# Tuning a minibinder against a RelE/ParE family toxin

The target is a RelE/ParE family toxin from a type II toxin-antitoxin system in Bacteroidota. The site is a largely hydrophobic patch of beta strands, bordered by loops rich in polar and charged residues.

Target sequence, possibly one domain of the protein: MAKRKIVWTNSAKLELKEILIYWTNKTKSKTYSKKLSTSFSEAVNLLSQHPKIGRTTTTDENTRISIVRNYLIFYEATETQLIILSIWDARRDENDTDFDYT

Starting minibinder, 74 residues: SEKKKRKRKVFSVFLAFLLEIAQEVIAAGGEDMKEELRKIKKQVEQVGRAAEDVMDPEMEELEREALRIIDAVQ

The two are predicted to dock like this:
Amino acid sequence: MAKRKIVWTNSAKLELKEILIYWTNKTKSKTYSKKLSTSFSEAVNLLSQHPKIGRTTTTDENTRISIVRNYLIFYEATETQLIILSIWDARRDENDTDFDYT
Amino acid sequence: SEKKKRKRKVFSVFLAFLLEIAQEVIAAGGEDMKEELRKIKKQVEQVGRAAEDVMDPEMEELEREALRIIDAVQ
């Protein structure tokens, strides 16, 4: 069923890694971070088959946003690829007064 | 560079998304509208700071319009 190759940008890989490390450290266990990693994998696989699930915006018809748990996934799809551009924590403003996106 | 072009694209889309969500919250007019708008405003400001190195006039307009409609409801 998955027709599109899933491609993670370096930024998206790093962002996912940071998210998983955060939860491992916070919960002192890999249990939740593994569950979250599985949720991302399942969501991304679904998007690779049905990329129009996520919404577009007026500024870029090709870039879409989907929600997984409390995270926004920014992605685009071609006929052959699903490209994960970035992942953002939708609750960041509640727990983080400084914002550093590199 | 390609990395900065990608960052600009992501943040441009993010600002447009926040503007659209703010518009949807205002249109719904729900009980928590002002608190939801306050959170969106904070996100717009955080995104603007994070995107400073790739900010262009279109992104500035998106940021300005999002802040304008939120402030108008306050």

All structures and outcomes here come from computation, not from measurement.

In the starting model, the binder's helix 1 lays V10, V13, F14 and F17 across the target's I65, L72, F74, L85 and W88. Helix 2 reaches the target's W88, D93 and E94, and helix 3 touches its T59. Each round applies one or more mutations to the template, meaning the best design so far, and is judged against it.

## Helix 2 and the surroundings of target W88

Round 1 makes K42R, and the binder is predicted to match the template in affinity. The lysine, on helix 2, rests against target D93, whereas the arginine keeps the positive charge but finds no lasting partner. That contact therefore seems to contribute little. The starting design remains the template.

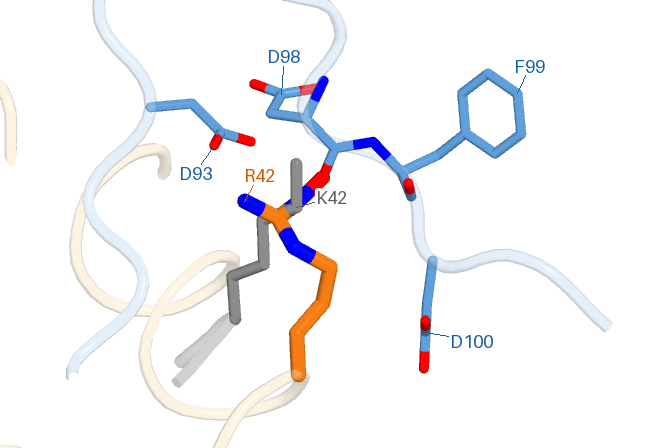
K42R near target D93, D98, F99 and D100, with the old side chain in gray, the new one in orange and target residues in blue. The close-ups each come from a single predicted structure, whose polar contacts are dashed; the discussion ignores those that don't recur across predictions.

In round 2, combining F11A, V13T and Q46R leaves predicted affinity about the same. Binder A11 gives up the phenylalanine's contact with target W88, while T13, shaped much like valine, still fits against target T63, I65 and F74. Binder residue 46 leaves target D93 for W88 and a hydrogen bond to the D89 backbone, but brings its new charge close to target R92. Binder K9 also picks up target T63. Gains and losses may cancel, or each may be small. None of the mutations is kept.

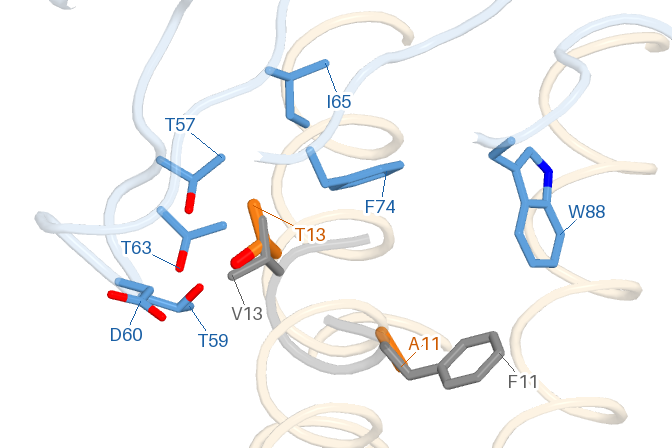
V13T and F11A, with target T63, I65, F74 and W88 among the residues shown.

Carrying F11A, K39F and L62I in round 3, the binder is expected to bind worse than the template. Previously, these positions supplied a contact with target W88, a salt bridge to target E94 and a contact with target T59. The variant cannot be placed reliably, so its contacts are unknown. Phenylalanine cannot form the salt bridge, which is one possible cause among several. The template stands.

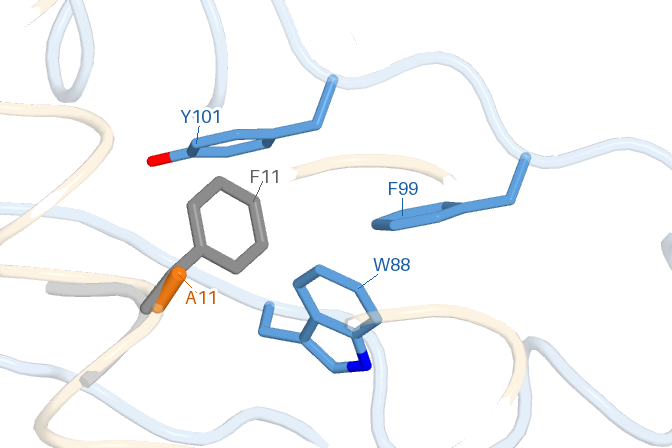
F11A near target W88, F99 and Y101, with the variant superimposed on the template's pose.

## Helix 1 along the strands and loops

Round 4 brings K9H, V13K and A16Y, and a predicted loss in affinity. In the template, K9 pairs with target E76, V13 sits against target T63, I65 and F74, and A16 lies beside target T57 and T59. No dependable binding mode emerges for the variant, which is dropped. A weakened charge pair, a lysine on a nonpolar surface and a large ring in place of a methyl group could each contribute.

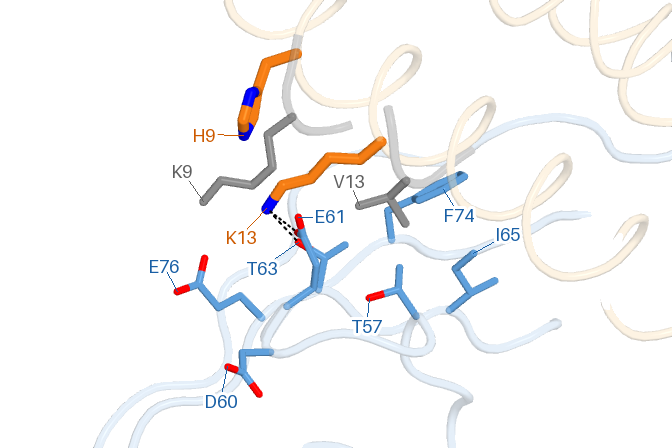
V13K and K9H amid target T63, I65, F74 and E76.

In round 5, R6Q, F14V and K42N together lower the computed affinity. Binder R6 had leaned on target T9 and L85, F14 on target L72, F74 and W88, and K42 on target D93. Valine may be too short to span the hydrophobic cluster that the ring covers, although three simultaneous changes and an uncertain model leave the cause open. The set is discarded.

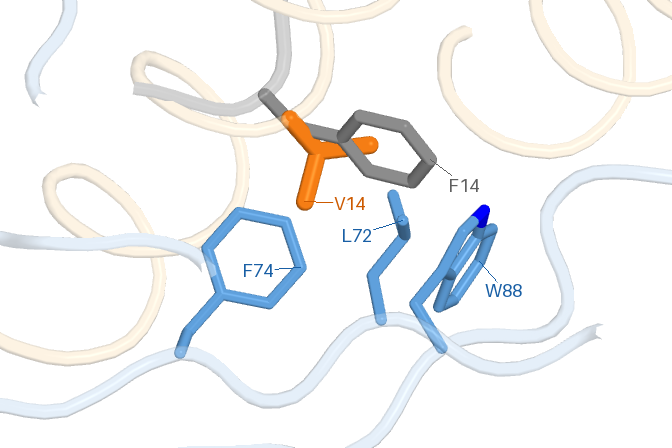
F14V facing target L72, F74 and W88.

With K9P alone in round 6, the binder is predicted to bind more weakly, and its position on the target becomes uncertain. Proline cannot maintain the salt bridge to target E76. It also lacks the backbone amide hydrogen that a helix uses for hydrogen bonding, so the cost could come from charge, helix distortion or both. The template keeps K9.

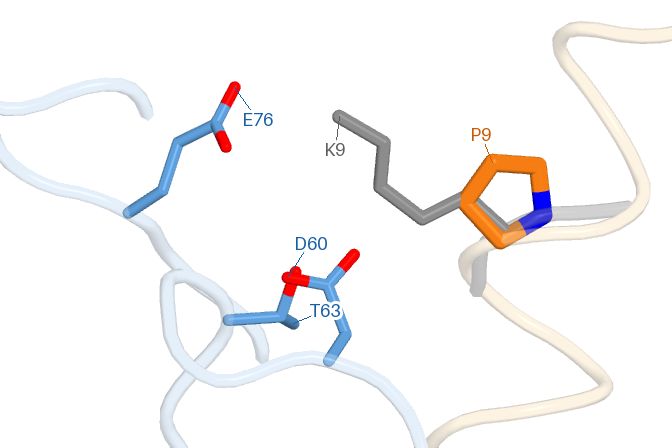
K9P beside target D60, T63 and E76, with the variant overlaid on the template's pose.

After E20H in round 7, the binder shows a loss in modelled affinity. Binder E20 forms a salt bridge with target R55, lies against T57 and accepts a hydrogen bond from the T58 backbone. The variant gives no trustworthy arrangement to inspect, but a mostly neutral ring is probably a poor substitute for that carboxylate. The glutamate stays.

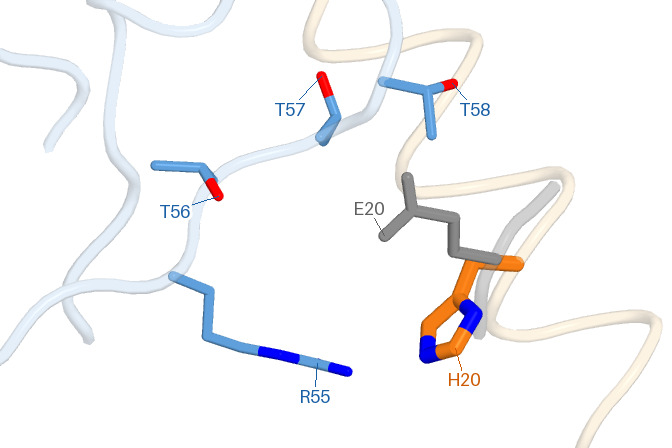
E20H at the target loop from R55 to T58.

Round 8 combines V10L, K42T and Q43A, which decrease predicted affinity. Binder V10 had nestled against target F74, L85 and S86, while K42 touched target D93 and Q43 hydrogen bonded to target W88. Leucine might crowd the valine's space, and alanine has no side-chain group for hydrogen bonding. With no reliable complex, both ideas remain inferences. The template is unchanged.

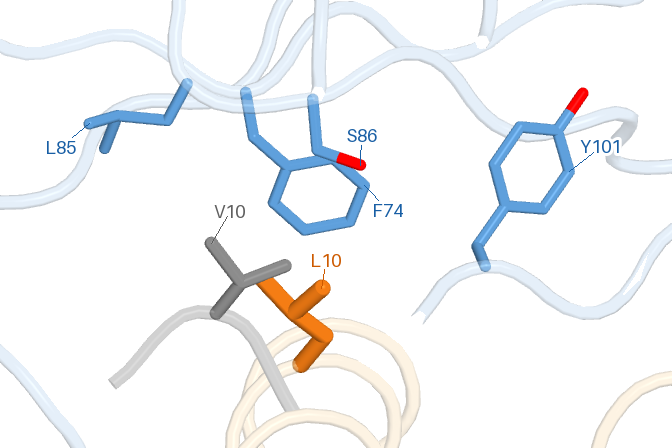
V10L among target F74, L85, S86 and Y101.

Carrying K7M, F14V and K42H in round 9, the binder is computed to bind worse and has no well-defined placement. Binder K7 had no stable partner, and K42 touched only target D93. Suspicion falls on the loss of the ring against target L72, F74 and W88, a change shared with round 5, though neither round isolates it. Nothing is carried forward.

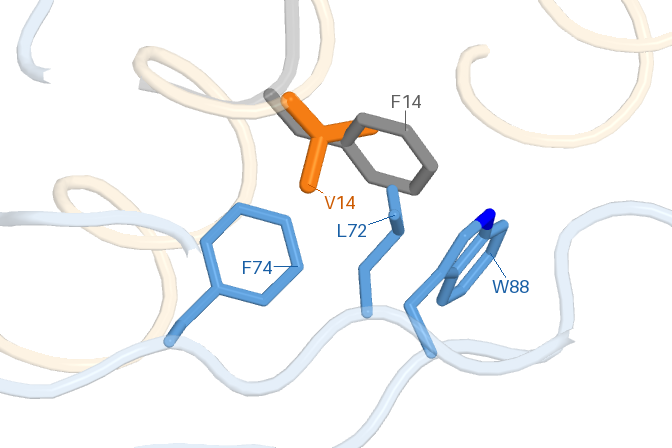
F14V shown with target L72, F74 and W88.

Round 10 introduces F14W, E20H and A50M, for a predicted drop in affinity. Tryptophan enlarges the ring facing the target's hydrophobic cluster, and methionine adds bulk where alanine made no regular contact. The new contacts cannot be read with confidence. Because E20H is unfavorable by itself, this rejected variant says little about its other two mutations.

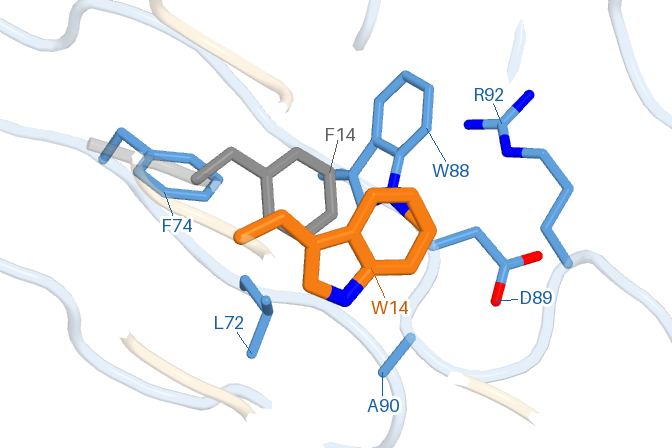
F14W near target L72, F74, W88, A90 and R92.

In round 11, V13Q alone reduces expected affinity and leaves the binding mode unresolved. Valine fits against target T63, I65 and F74, as threonine did in round 2. Both are compact and branch close to the backbone, so this spot seems to accept some polarity while disfavoring long polar side chains. The lysine of round 4 fits that reading too. The template retains V13.

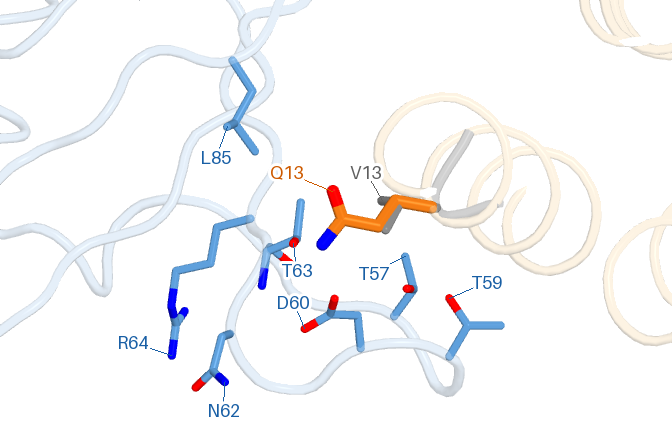
V13Q near target T57, T59, D60 and T63, with the variant placed on the template's pose.

With K9R, S12N and F14A in round 12, the binder is predicted to bind less well. Arginine could in principle still pair with target E76, and binder S12 only grazed target T59. Removing the ring from target L72, F74 and W88 looks the likeliest cause, but the model is too uncertain to show it. These mutations are set aside.

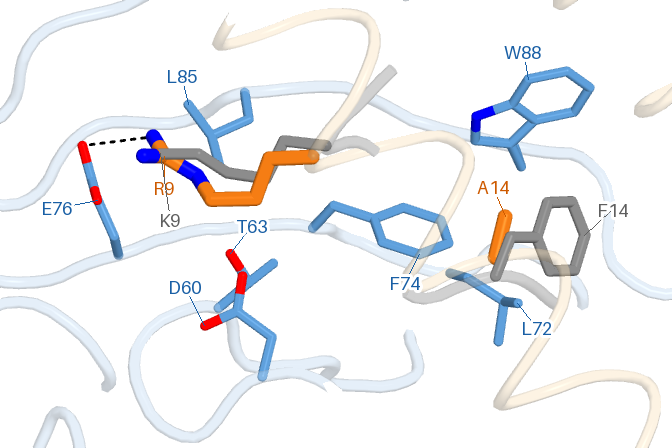
K9R and F14A with target E76, L72, F74 and W88.

Round 13 makes F11A by itself, and predicted affinity stays level with the template. The contact with target W88 disappears and alanine makes no steady replacement, so even an aromatic contact can apparently be dispensable. This agrees with round 2 and suggests that the loss in round 3 involves K39F, L62I or their combination with F11A. The template keeps F11.

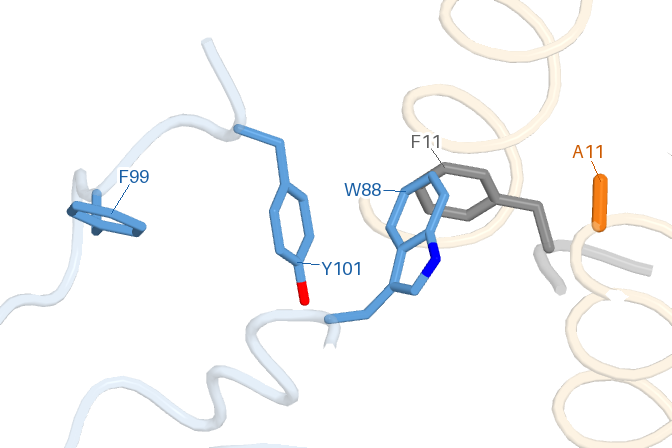
F11A beside target W88, F99 and Y101.

In round 14, E20Y decreases computed affinity, and no convincing complex results. Tyrosine can hydrogen bond, but it is bulky and lacks the negative charge that pairs with target R55. Together with E20H, this suggests that the target's R55 and T58 backbone are better served by a carboxylate than by a ring. The mutation is rejected.

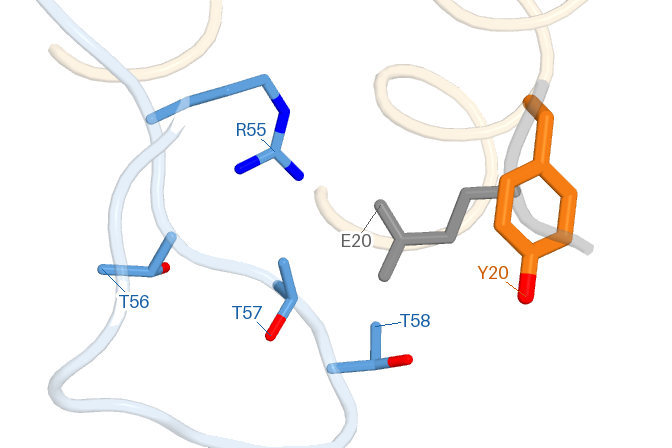
E20Y alongside target R55, T56, T57 and T58.

Carrying V10N in round 15, the binder is expected to bind worse. Asparagine is close to valine in size, but would put an amide against target F74 and L85, where it may shed water without gaining hydrogen bonds. The variant's placement is too doubtful to confirm this. Considered with V10L, the result points to a preference for a small nonpolar residue, and valine stays.

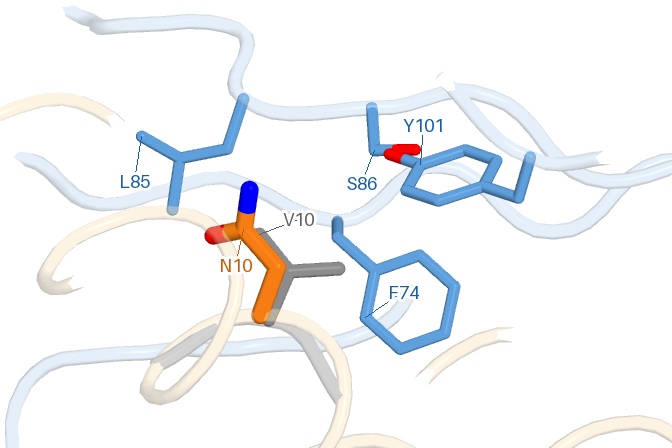
V10N near target F74, L85, S86 and Y101, with the variant aligned to the template's pose.

## The surface by target R55 and the interface edges

After F17Y in round 16, the binder shows a large predicted gain in affinity. Tyrosine touches the same target residues as phenylalanine, namely R55, I65 and L72, so the contacts do not explain the gain. A ring tipped with a hydroxyl may suit this boundary between nonpolar strands and a polar loop, though no new hydrogen bond is evident. The F17Y variant becomes the template.

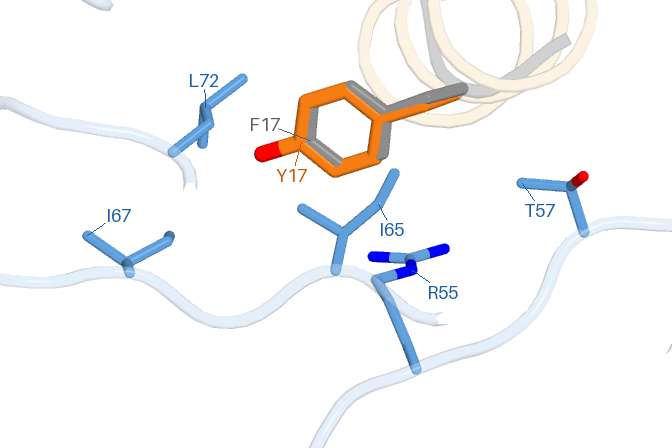
F17Y among target R55, T57, I65, I67 and L72.

In round 17, K3E, R6I and K42R together increase predicted affinity. Binder E3 brushes target S11, where the lysine had no partner, and I6 touches target T9 and L85 more lightly than arginine did. Binder K42 has no steady contact in this template, but R42 rests against target E94. Binder E20 also recovers its hydrogen bond to the target's T58 backbone. No single mutation can take the credit, and K42R alone made little difference in round 1. All three join the template.

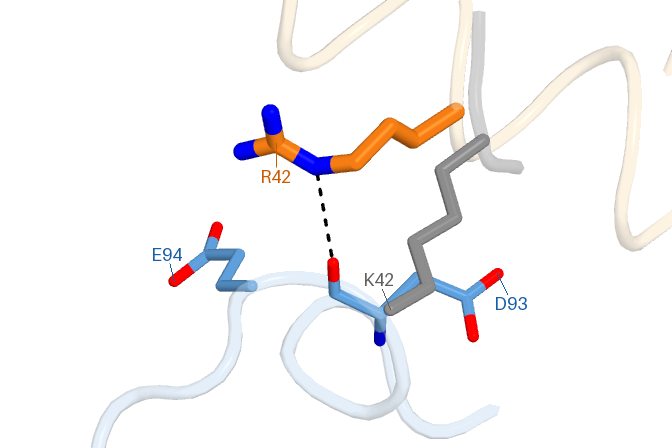
K42R next to target D93 and E94.

Carrying Y17Q, V47D and L62I in round 18, the binder is predicted to bind far worse and cannot be positioned with confidence. Glutamine removes the ring that lay against target R55, I65 and L72, a plausible cause. However, aspartate could destabilize helix 2 even though binder V47 has no steady target contact here, and isoleucine reshapes the side chain facing target T59. The template holds.

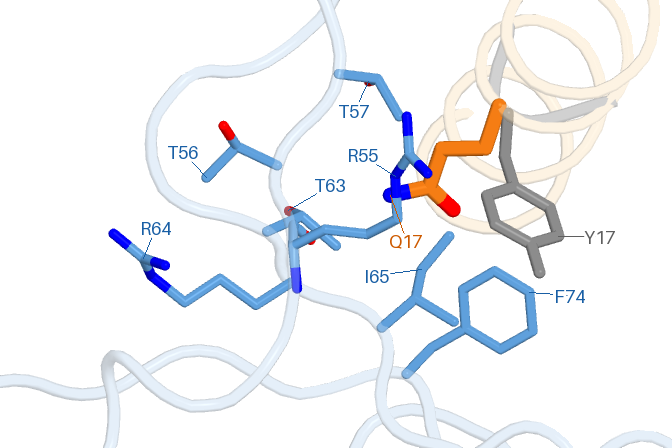
Y17Q near target R55, T57, I65 and F74, with the variant superimposed on the template's pose.

## The cluster of target L72, F74 and W88

Round 19 makes F14A alone, with a loss in predicted affinity. Alanine still touches target F74 and W88 but no longer reaches L72. On helix 2, binder V47 replaces A50 against target W88, which suggests a small shift. The ring probably fills space that a methyl group cannot, consistent with rounds 5, 9 and 12. The template keeps F14.

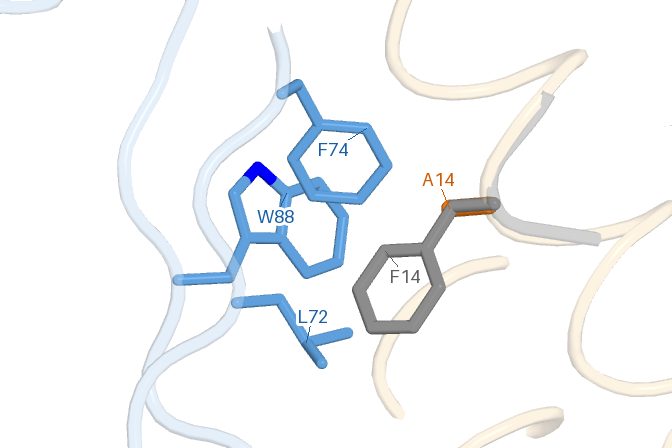
F14A against target L72, F74 and W88.

## The interface as a whole

The best design is the one from round 17, carrying K3E, R6I, F17Y and K42R. It is predicted to bind far better than the starting design.

Its sequence: SEEKKIKRKVFSVFLAYLLEIAQEVIAAGGEDMKEELRKIKRQVEQVGRAAEDVMDPEMEELEREALRIIDAVQ

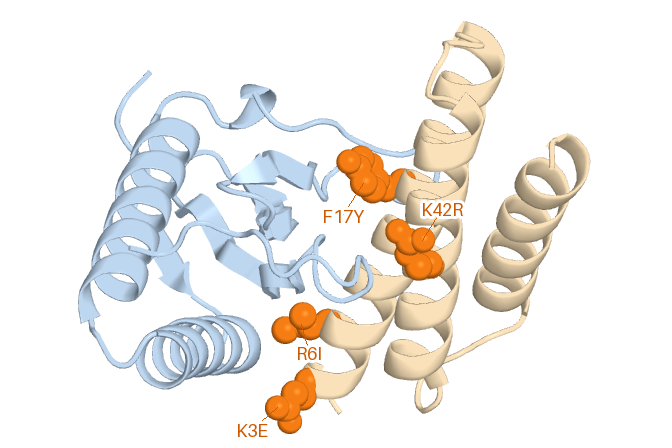
The final complex, with the target in pale blue, the binder in pale orange and the side chains that differ from the start as orange spheres.

The predictions favor a helix that covers the target's strands with compact side chains and rings. Binder position 10 suits valine against target F74, L85 and S86. Position 13 suits valine, or perhaps threonine, against target T63, I65 and F74. Position 14 favors phenylalanine across target L72, F74 and W88. At position 17, beside target R55, I65 and L72, tyrosine is strongly preferred to phenylalanine.

Around this core, the models favor complementary charges. Binder E20 engages target R55 and the T58 backbone, and binder K9 pairs with target E76. Binder E24 also pairs with target R55, although its contribution is untested. Helix 2 adds contacts around target W88, A90 and E94. Binder positions 11 and 42 look more forgiving, accepting alanine and arginine respectively.

The predictions argue against shrinking binder residue 14, replacing E20 with a ring, and placing proline at 9, asparagine at 10 or a long polar side chain at 13. Extra bulk at 10 or 16, loss of the charge at 39 and loss of the ring at 17 also look risky, though that evidence comes only from combined mutations.